The binder covered a patch of β-strands and adjoining loops on a bacterial ABC-type transport auxiliary lipoprotein component domain-containing protein. The patch had a hydrophobic centre and a charged rim. All structures and binding outcomes here were computed rather than measured.

Target sequence: MLSVLAGCGYYFPHVYTGPARAIYMPTWKNQTNQLDLDTKLYRSLTLWFQKSSSIEITKTKENADLILAGEIMSIDLPSLSYNVDARATSVKINLMVRFVLKDLKSGEIVWEEPGRLWTQDYAIGSGGVISVDNENRALENIIEDMSEQIYIGSLSRLRRKALKKDEEAKKGQPAATPLPHTTSPAPAAR

Starting 64-residue minibinder: NEAKRPLDDTESLFGEVALRRYKDQLPEAEYARGRALLLDPNLTAAQFRKWAAENPGKIVYPPQ

Here is the predicted structure of the unmutated complex.
Amino acid sequence: MLSVLAGCGYYFPHVYTGPARAIYMPTWKNQTNQLDLDTKLYRSLTLWFQKSSSIEITKTKENADLILAGEIMSIDLPSLSYNVDARATSVKINLMVRFVLKDLKSGEIVWEEPGRLWTQDYAIGSGGVISVDNENRALENIIEDMSEQIYIGSLSRLRRKALKKDEEAKKGQPAATPLPHTTSPAPAAR
Amino acid sequence: NEAKRPLDDTESLFGEVALRRYKDQLPEAEYARGRALLLDPNLTAAQFRKWAAENPGKIVYPPQ
């Protein structure tokens, strides 16, 4: 016995049903002395975007519908600090980035983050001793969390853009739609 | 050579975003000139930074 209520209000986040979009992701610029960061971030972003059936990764701007470009602006690592409190039980990594997502076909800047901070705490041993292994794990967690947020945020904004474009196309049609929506009239959806 | 290196795709996009931030604050001719520079495939990072420096307070260009 099949329920047919799925069309009334169920949306599955991150499910895109339109044509696939090609995304170009140049390697992020790295302004830090941590030489692996740009490679780790690119790999993590790539794995996230490969999860989408609506996004294909392309290696060239000429083949792309979208560009995601970014920069690693700074990182603060406790293992490089002179002044860690000996009584502390946790310390922080701070990672500052910027990035832009642009629709190359329309020219629209879909998402801009001019400077965004990611922070991760991690535990340290008694006496304030920094664990390099815990720091490396925390850095990997920051990269994964950032990549996930960029991926989800990109898809959400692209979906919102697609829905807005569909509503503009309906306004341009001369056919009088005789059926108002029973719960949500369409004309107020700006 | 920095003076002859063209903008890469990231630098070009960041330049575009910086210019767009000031679209409503620039005279139309200045905005159009900035746009024309960004469309030049031979534009170098040095040339764009020089142009941005000549318009202080109008365009905030990120560090290189």
């Amino acid at each position: 016995m099949l329920s047919v209520l799925a069309g009334c209000g169920y949306y599955f986040p991150h499910v895109y049903t339109g044509p696939a979009r090609a995304i170009y992701m140049p390697t992020w610029k790295n302004q830090t002395n941590q030489l692996d960061l740009d490679t780790k971030l690119y790999r993590s972003l790539t794995l996230w975007f490969q999860k989408s059936s609506s996004i294909e990764i392309t290696k060239t701007k000429e083949n792309a519908d979208l560009i995601l470009a970014g920069e690693i602006m700074s990182i603060d690592l406790p293992s490089l600090s002179y002044n860690v409190d000996a009584r502390a039980t946790s310390v922080k990594i701070n990672l500052m980035v910027r990035f832009v997502l642009k629709d190359l076909k329309s020219g629209e800047i879909v998402w801009e983050e001019p400077g965004r901070l990611w922070t991760q705490d991690y535990a340290i041993g008694s006496g304030g001793v920094i664990s390099v292994d815990n720091e490396n794990r925390a850095l990997e967690n920051i990269i994964e969390d950032m990549s996930e947020q960029i991926y989800i945020g990109s898809l959400s904004r692209l979906r919102r853009k697609a829905l807005k474009k569909d509503e503009e196309a309906k306004k341009g049609q001369p056919a009088a739609t005789p059926l108002p929506h029973t719960t949500s009239p369409a004309p107020a959806a700006r | 050579n920095e003076a002859k290196r063209p903008l890469d795709d990231t630098e070009s996009l960041f330049g575009e975003v910086a210019l767009r931030r000031y679209k409503d604050q620039l005279p139309e001719a200045e905005y159009a000139r900035g746009r024309a520079l960004l469309l030049d495939p031979n534009l170098t990072a040095a040339q764009f930074r020089k142009w941005a420096a000549e318009n202080p307070g109008k365009i905030v260009y990120p560090p290189q």

Helix 1 made most of the starting interface. Its L13, F14 and V17 gathered around target V100, while T10 lay against target K29 and A69. Around them, binder D8, D9, E16 and R21 formed salt bridges with target K29, K61, K102 and E112, respectively. Each trial made replacements in the best binder so far, called the parent.

## Trial 1: Helices 2 and 3

E28Y+P56W was evaluated for binding, and the prediction was unfavorable. Neither original residue had steady contact with the target, nor did Y28. W56 lay against target R98, V100 and E112 through P114, and both it and binder A53 gained backbone hydrogen bonds to target R98. These added contacts did not explain the setback, and the starting design remained the parent.

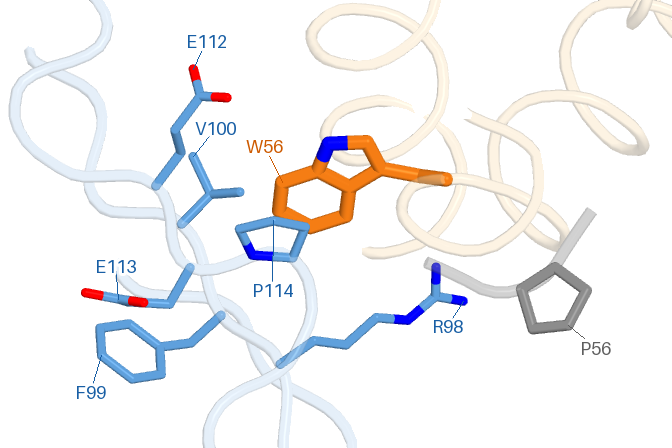
P56W by target R98, V100, E112 and P114, with the old binder laid onto the new pose, the old side chain gray, the new one orange and target residues blue. These views use one predicted model apiece and draw its polar contacts as dashes; a bond that most other predictions lack is treated as absent in the text.

## Trial 2: Along helix 1

With E11R+L13A+R21A, the parent was predicted to be much the better binder. The variant could not be placed reliably. Previously, E11 had touched target K29, L13 had nestled against target I67, V100 and K102, and R21 had paired with target E112. Charge repulsion, lost packing and a missing salt bridge could all have contributed.

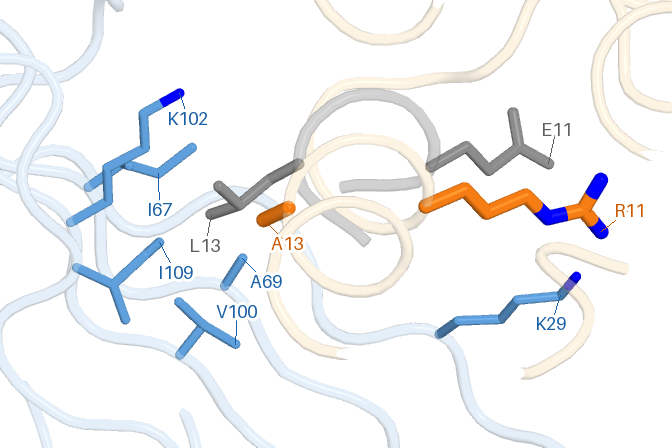
L13A and E11R near target K29, I67, V100 and K102.

## Trial 3: Acidic side chains

D8Q+E16D strongly disfavored binding in the model. The parent's D8 and E16 had formed salt bridges with target K29 and K102, whereas the variant had no dependable placement. Glutamine removed one charge and aspartate shortened the reach of the other, plausibly weakening both pairings.

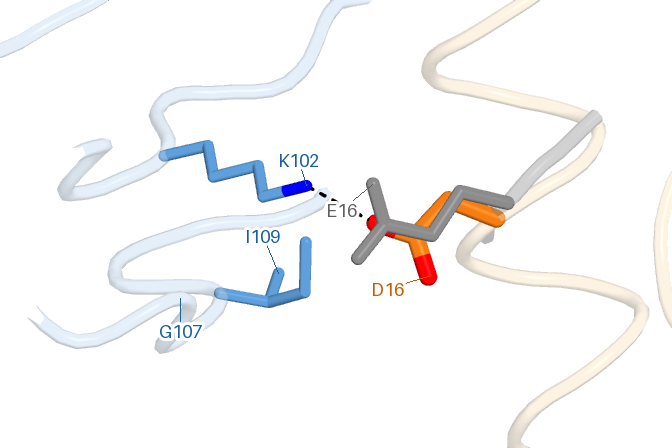
E16D beside target K102, G107 and I109.

## Trial 4: Away from the interface

The short version for A3E+Y22M+A32K: likely no change in predicted binding. None of these positions engaged the target steadily before or after, which fitted the neutral result. The parent was kept.

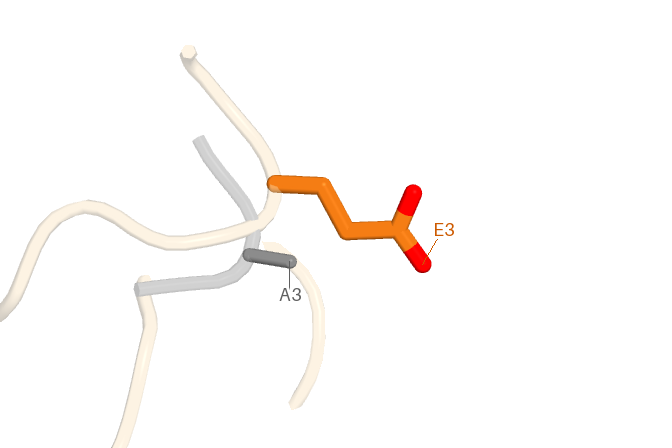
A3E, with no target residue close enough to draw.

## Trial 5: Helix 1 and the C-terminus

For E11Q+V17I+Q64R, the computed call on binding was unfavorable. Q11 only grazed target K29, where glutamate had rested. I17 kept target V100 but lost valine's contacts with target I109 and E112. R64 gained a backbone hydrogen bond to target Q31, and binder R20 no longer sat near the like charge of target K102, but these gains apparently did not compensate.

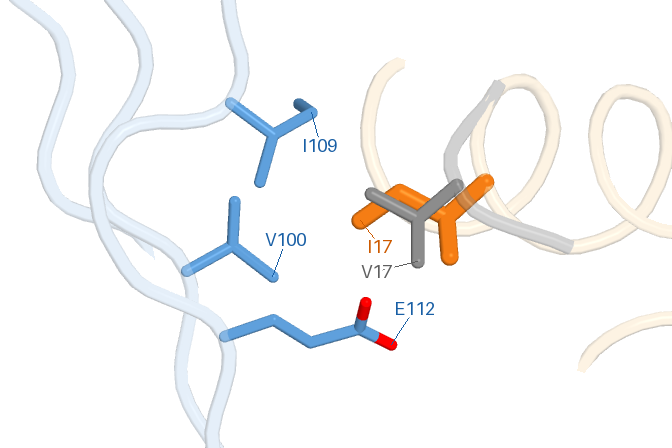
V17I near target V100, I109 and E112.

## Trial 6: Successive helical turns

L13Y+E16Y+R20V left the parent far ahead in predicted binding, and no trustworthy pose emerged. The tyrosines brought bulk to leucine's hydrophobic site and removed the charge facing target K102. Valine could not reproduce R20's hydrogen bond to the backbone of target G107. Any of these might have mattered.

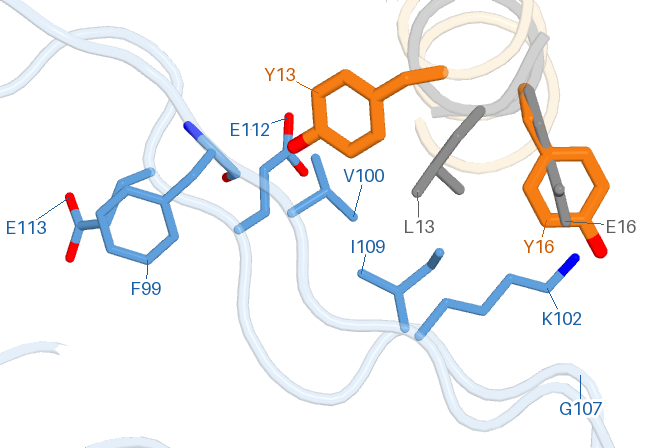
L13Y and E16Y near target V100, K102 and I109, with the variant laid onto the parent's pose.

## Trial 7: The supporting helices

L37F+A52M+G57S favored binding in the prediction and became the new parent. None of the old residues had held a steady target contact, and among the new ones only M52 brushed the target, at R98. That hardly explained the gain, which may have come from packing within the binder.

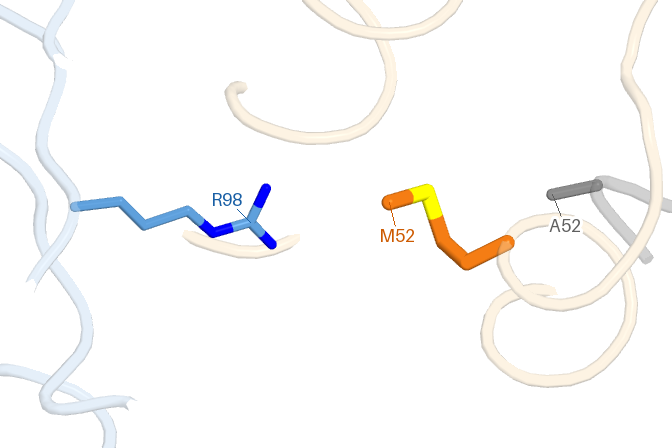
A52M beside target R98, with the old binder laid onto the new pose.

## Trial 8: Positions 22 and 56

In short, Y22M+P56W gave better predicted binding, and both were carried forward. Position 22 still made no steady contact. Unlike proline, W56 rested against target R98 and P114 and hydrogen-bonded to the latter's backbone, while binder V60 also reached target P114. An indole offers both a broad face and a hydrogen-bond donor, which may suit this edge. However, P56W had lost alongside E28Y in the starting design, so any benefit seemed to depend on its company.

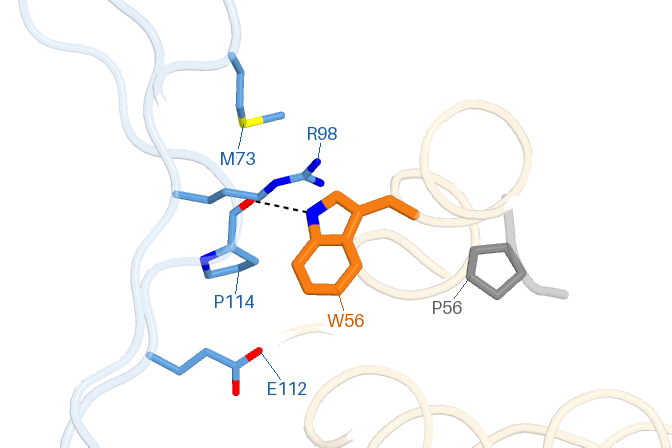
P56W near target M73, R98, E112 and P114, with the old binder laid onto the new pose.

## Trial 9: Around the rim

D9W+R21H+W56F was assessed, and the binding prediction was strongly unfavorable. W9 leaned on target K61 without aspartate's hydrogen bond to target Y24. H21 exchanged the salt bridge with target E112 for a hydrogen bond. F56, lacking the indole donor, only skimmed target R98 and P114. Binder Y61 replaced V60 against target P114, and binder L13 lost target I67, suggesting a wider loosening.

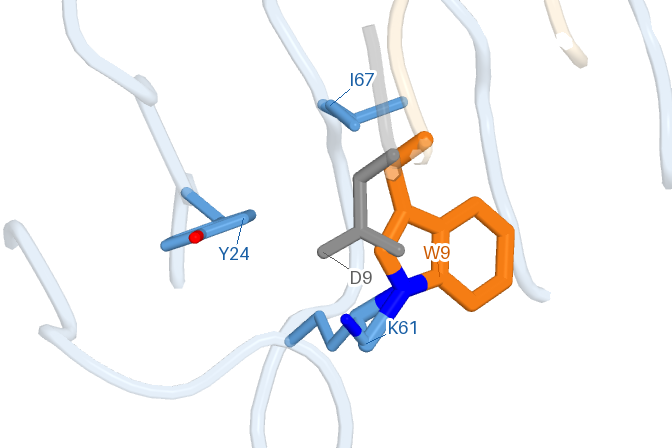
D9W beside target Y24, K61 and I67.

## Trial 10: The hydrophobic centre

Against L13F+V17E, the parent was expected to bind far better. L13 and V17 had both covered target V100, but the variant found no convincing position. A larger ring may have crowded the site, and a carboxylate would be costly to bury, especially near target E112.

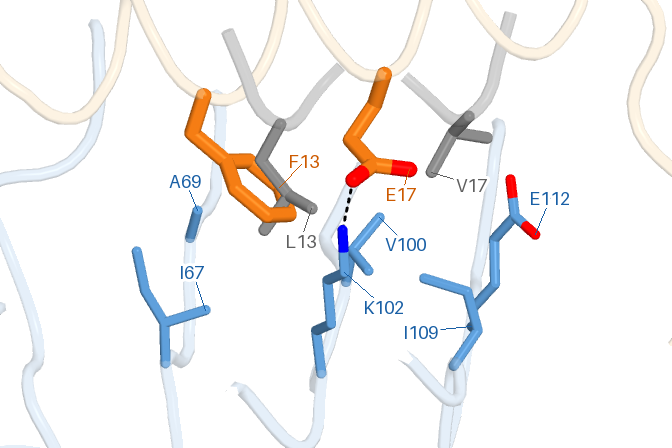
L13F and V17E near target I67, V100, K102 and E112.

## Trial 11: Facing the lysines

R5Y+D9Y+E16Q disfavored modelled binding. Y5 removed a like charge near target K29. Y9 left target Y24 for target K61, I67 and L104 and a hydrogen bond to target K102, which Q16 now scarcely reached. Binder R20 gained a salt bridge with target E112, but binder R49 approached the like charge of target K29. Losing E16's salt bridge and some packing by binder T10, E11 and V17 probably outweighed the gains.

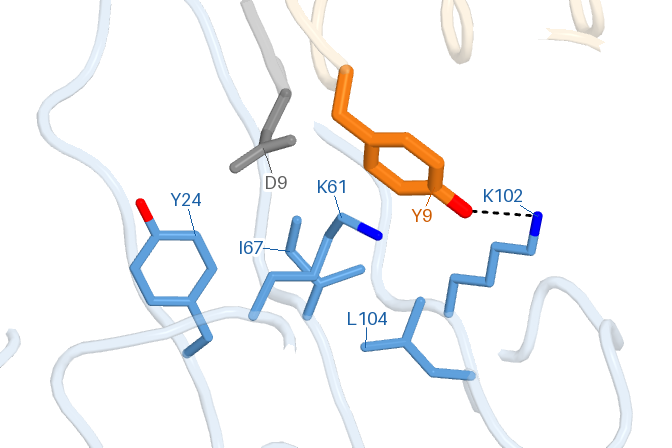
D9Y among target Y24, K61, I67, K102 and L104.

## Trial 12: Positions 21 and 42

The short version for R21H+N42K: better predicted binding, and a new parent. H21 traded arginine's salt bridge for packing and a hydrogen bond with target E112. Position 42 stayed out of contact, while binder Y61 gained a hydrogen bond to the backbone of target G115. Neither replacement was isolated, but the result suggested that histidine alone had not caused the loss in trial 9.

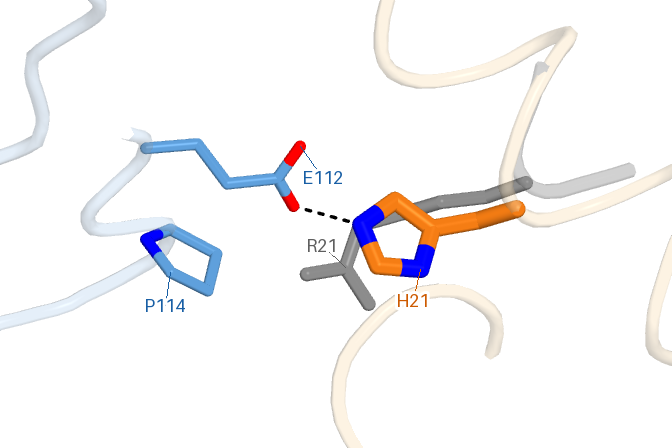
R21H beside target E112 and P114.

## Trial 13: The middle of helix 1

L13F+F14I+V17E was evaluated, and the computed verdict on binding was strongly unfavorable. Its pose was too uncertain to interpret. Besides repeating the replacements of trial 10, it removed the F14 ring that had spread across target G70, R98, F99 and V100. Isoleucine would probably cover that surface less well, though its share of the loss was unknown.

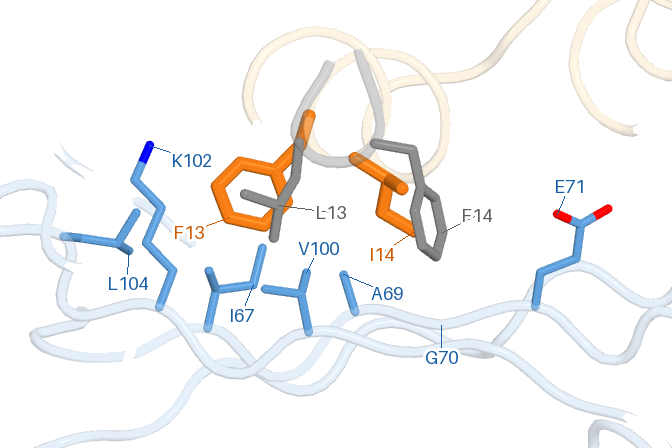
L13F and F14I near target I67, A69, G70 and V100.

## Trial 14: Aromatic side chains

With F14E+W56M, the parent remained by far the better binder in the model, and the variant could not be positioned with confidence. Glutamate put a charge where phenylalanine had covered the strands, and methionine lacked the ring and donor that had engaged target R98 and P114. Either could have undermined the interface.

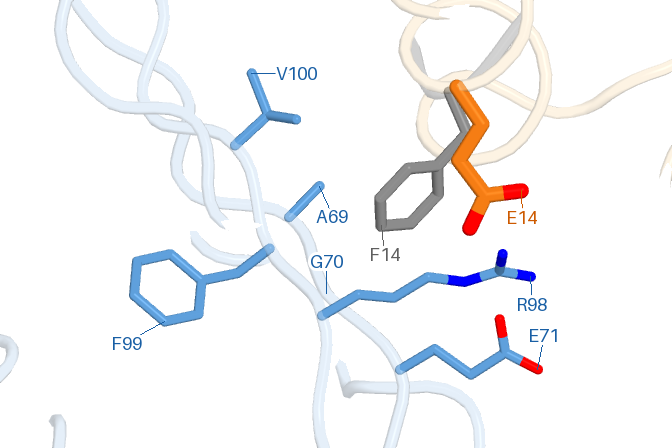
F14E near target G70, E71, R98, F99 and V100.

## Trial 15: Positions 16 and 61

E16V+Y61F weighed heavily against predicted binding. V16 lost glutamate's packing and salt bridge with target K102. F61 lay against target P114 and G115 but lost tyrosine's hydrogen bond to the latter's backbone. Binder R20 also released the backbone of target G107. Nonpolar contact seemed a poor substitute for these polar links.

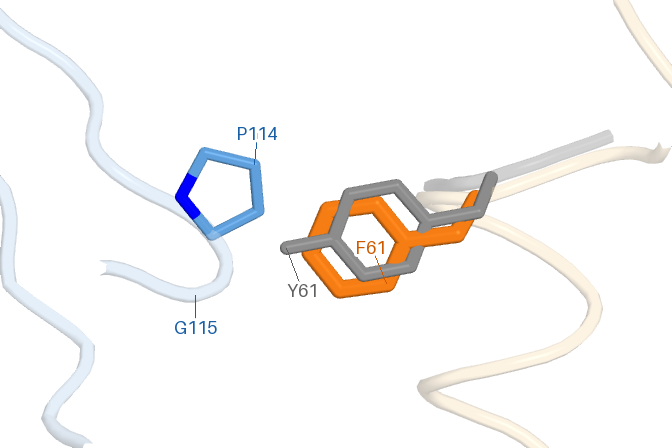
Y61F beside target P114 and G115.

## Trial 16: One face of helix 1

In brief, L13K+V17A+R20S meant much worse predicted binding, with no reliable pose. Lysine brought a positive charge to leucine's site beside target K102, alanine offered less cover for target V100, and serine was probably too short to reach target G107 and I109 as arginine had.

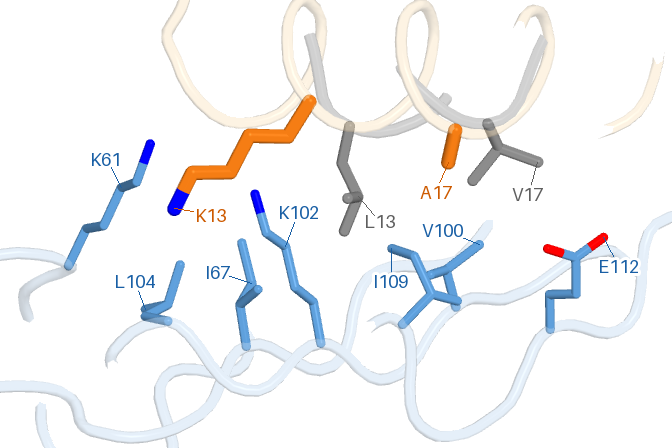
L13K and V17A near target I67, V100 and K102, with the variant laid onto the parent's pose.

## Trial 17: The start of helix 1

For D8Q+T10W, the modelled effect on binding was strongly unfavorable. Q8 lost the salt bridge with target K29. W10 still touched that lysine but exchanged target A69 for E71. Binder D9 came away from target Y24, and binder E11 no longer packed against target K29, as though the large ring had displaced this end of the helix.

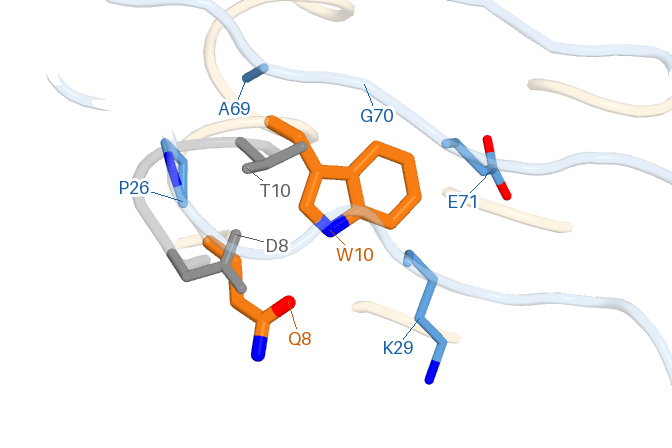
T10W and D8Q near target P26, K29, A69 and E71.

## Trial 18: Across the interface

With D8L+L13H+H21N, the parent was predicted to bind far better, and the variant's placement was unresolved. Leucine could not form the salt bridge with target K29, histidine made the contact with target I67 and V100 more polar, and asparagine may have fitted target E112 less well than histidine had.

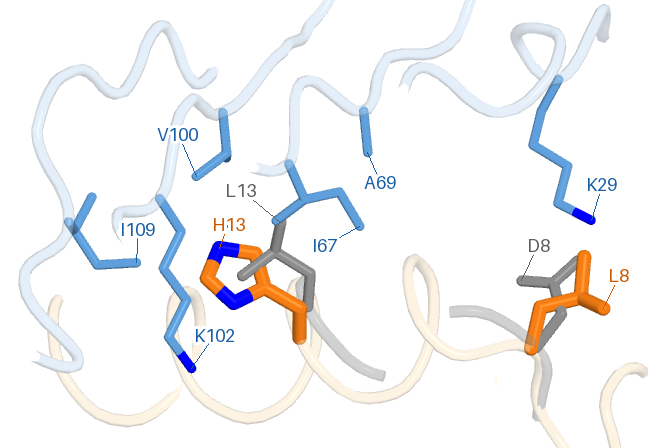
L13H and D8L near target K29, I67 and V100, with the variant laid onto the parent's pose.

## The final design and the target's preferences

The best design came from trial 12 and carried R21H+Y22M+L37F+N42K+A52M+P56W+G57S. It was predicted to bind far better than the start, with a confidently modelled interface.

Final sequence: NEAKRPLDDTESLFGEVALRHMKDQLPEAEYARGRAFLLDPKLTAAQFRKWMAENWSKIVYPPQ

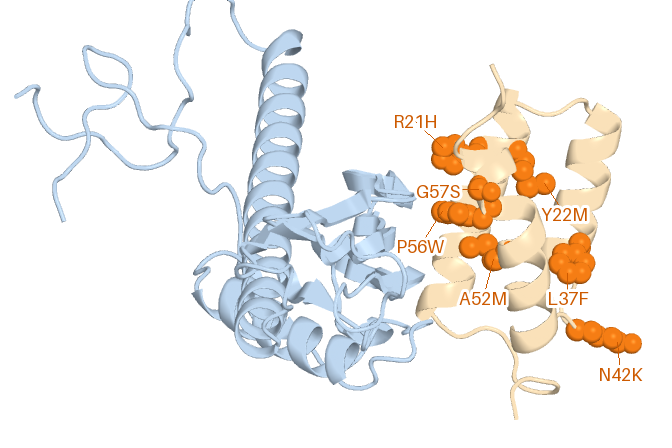
The whole final complex, with the target pale blue, the binder pale orange and side chains that differ from the start as orange spheres.

Because replacements came in groups, the preferences at single positions are inferences. The predictions favored a hydrophobic centre on the binder, with leucine at 13, phenylalanine at 14 and valine at 17 around target V100, and a small threonine at 10. They also favored acidic binder residues facing the target's lysines: D8 and E11 at K29, D9 at K61, and a full-length glutamate at 16 for K102.

At the edges, the favored binder made hydrogen bonds from D9 to target Y24, from H21 to target E112, and from R20, W56 and Y61 to the target backbone at G107, P114 and G115. Binder W56 and V60 extended the packing onto target P114, although tryptophan was no guarantee of improvement.

The predictions argued against adding charge or changing size in the centre, adding bulk at binder position 10, neutralizing the acidic residues, or removing the donors that reached the target's backbone. Every predicted gain left binder positions 8 through 20 intact and changed only the edge of the interface or the scaffold behind it.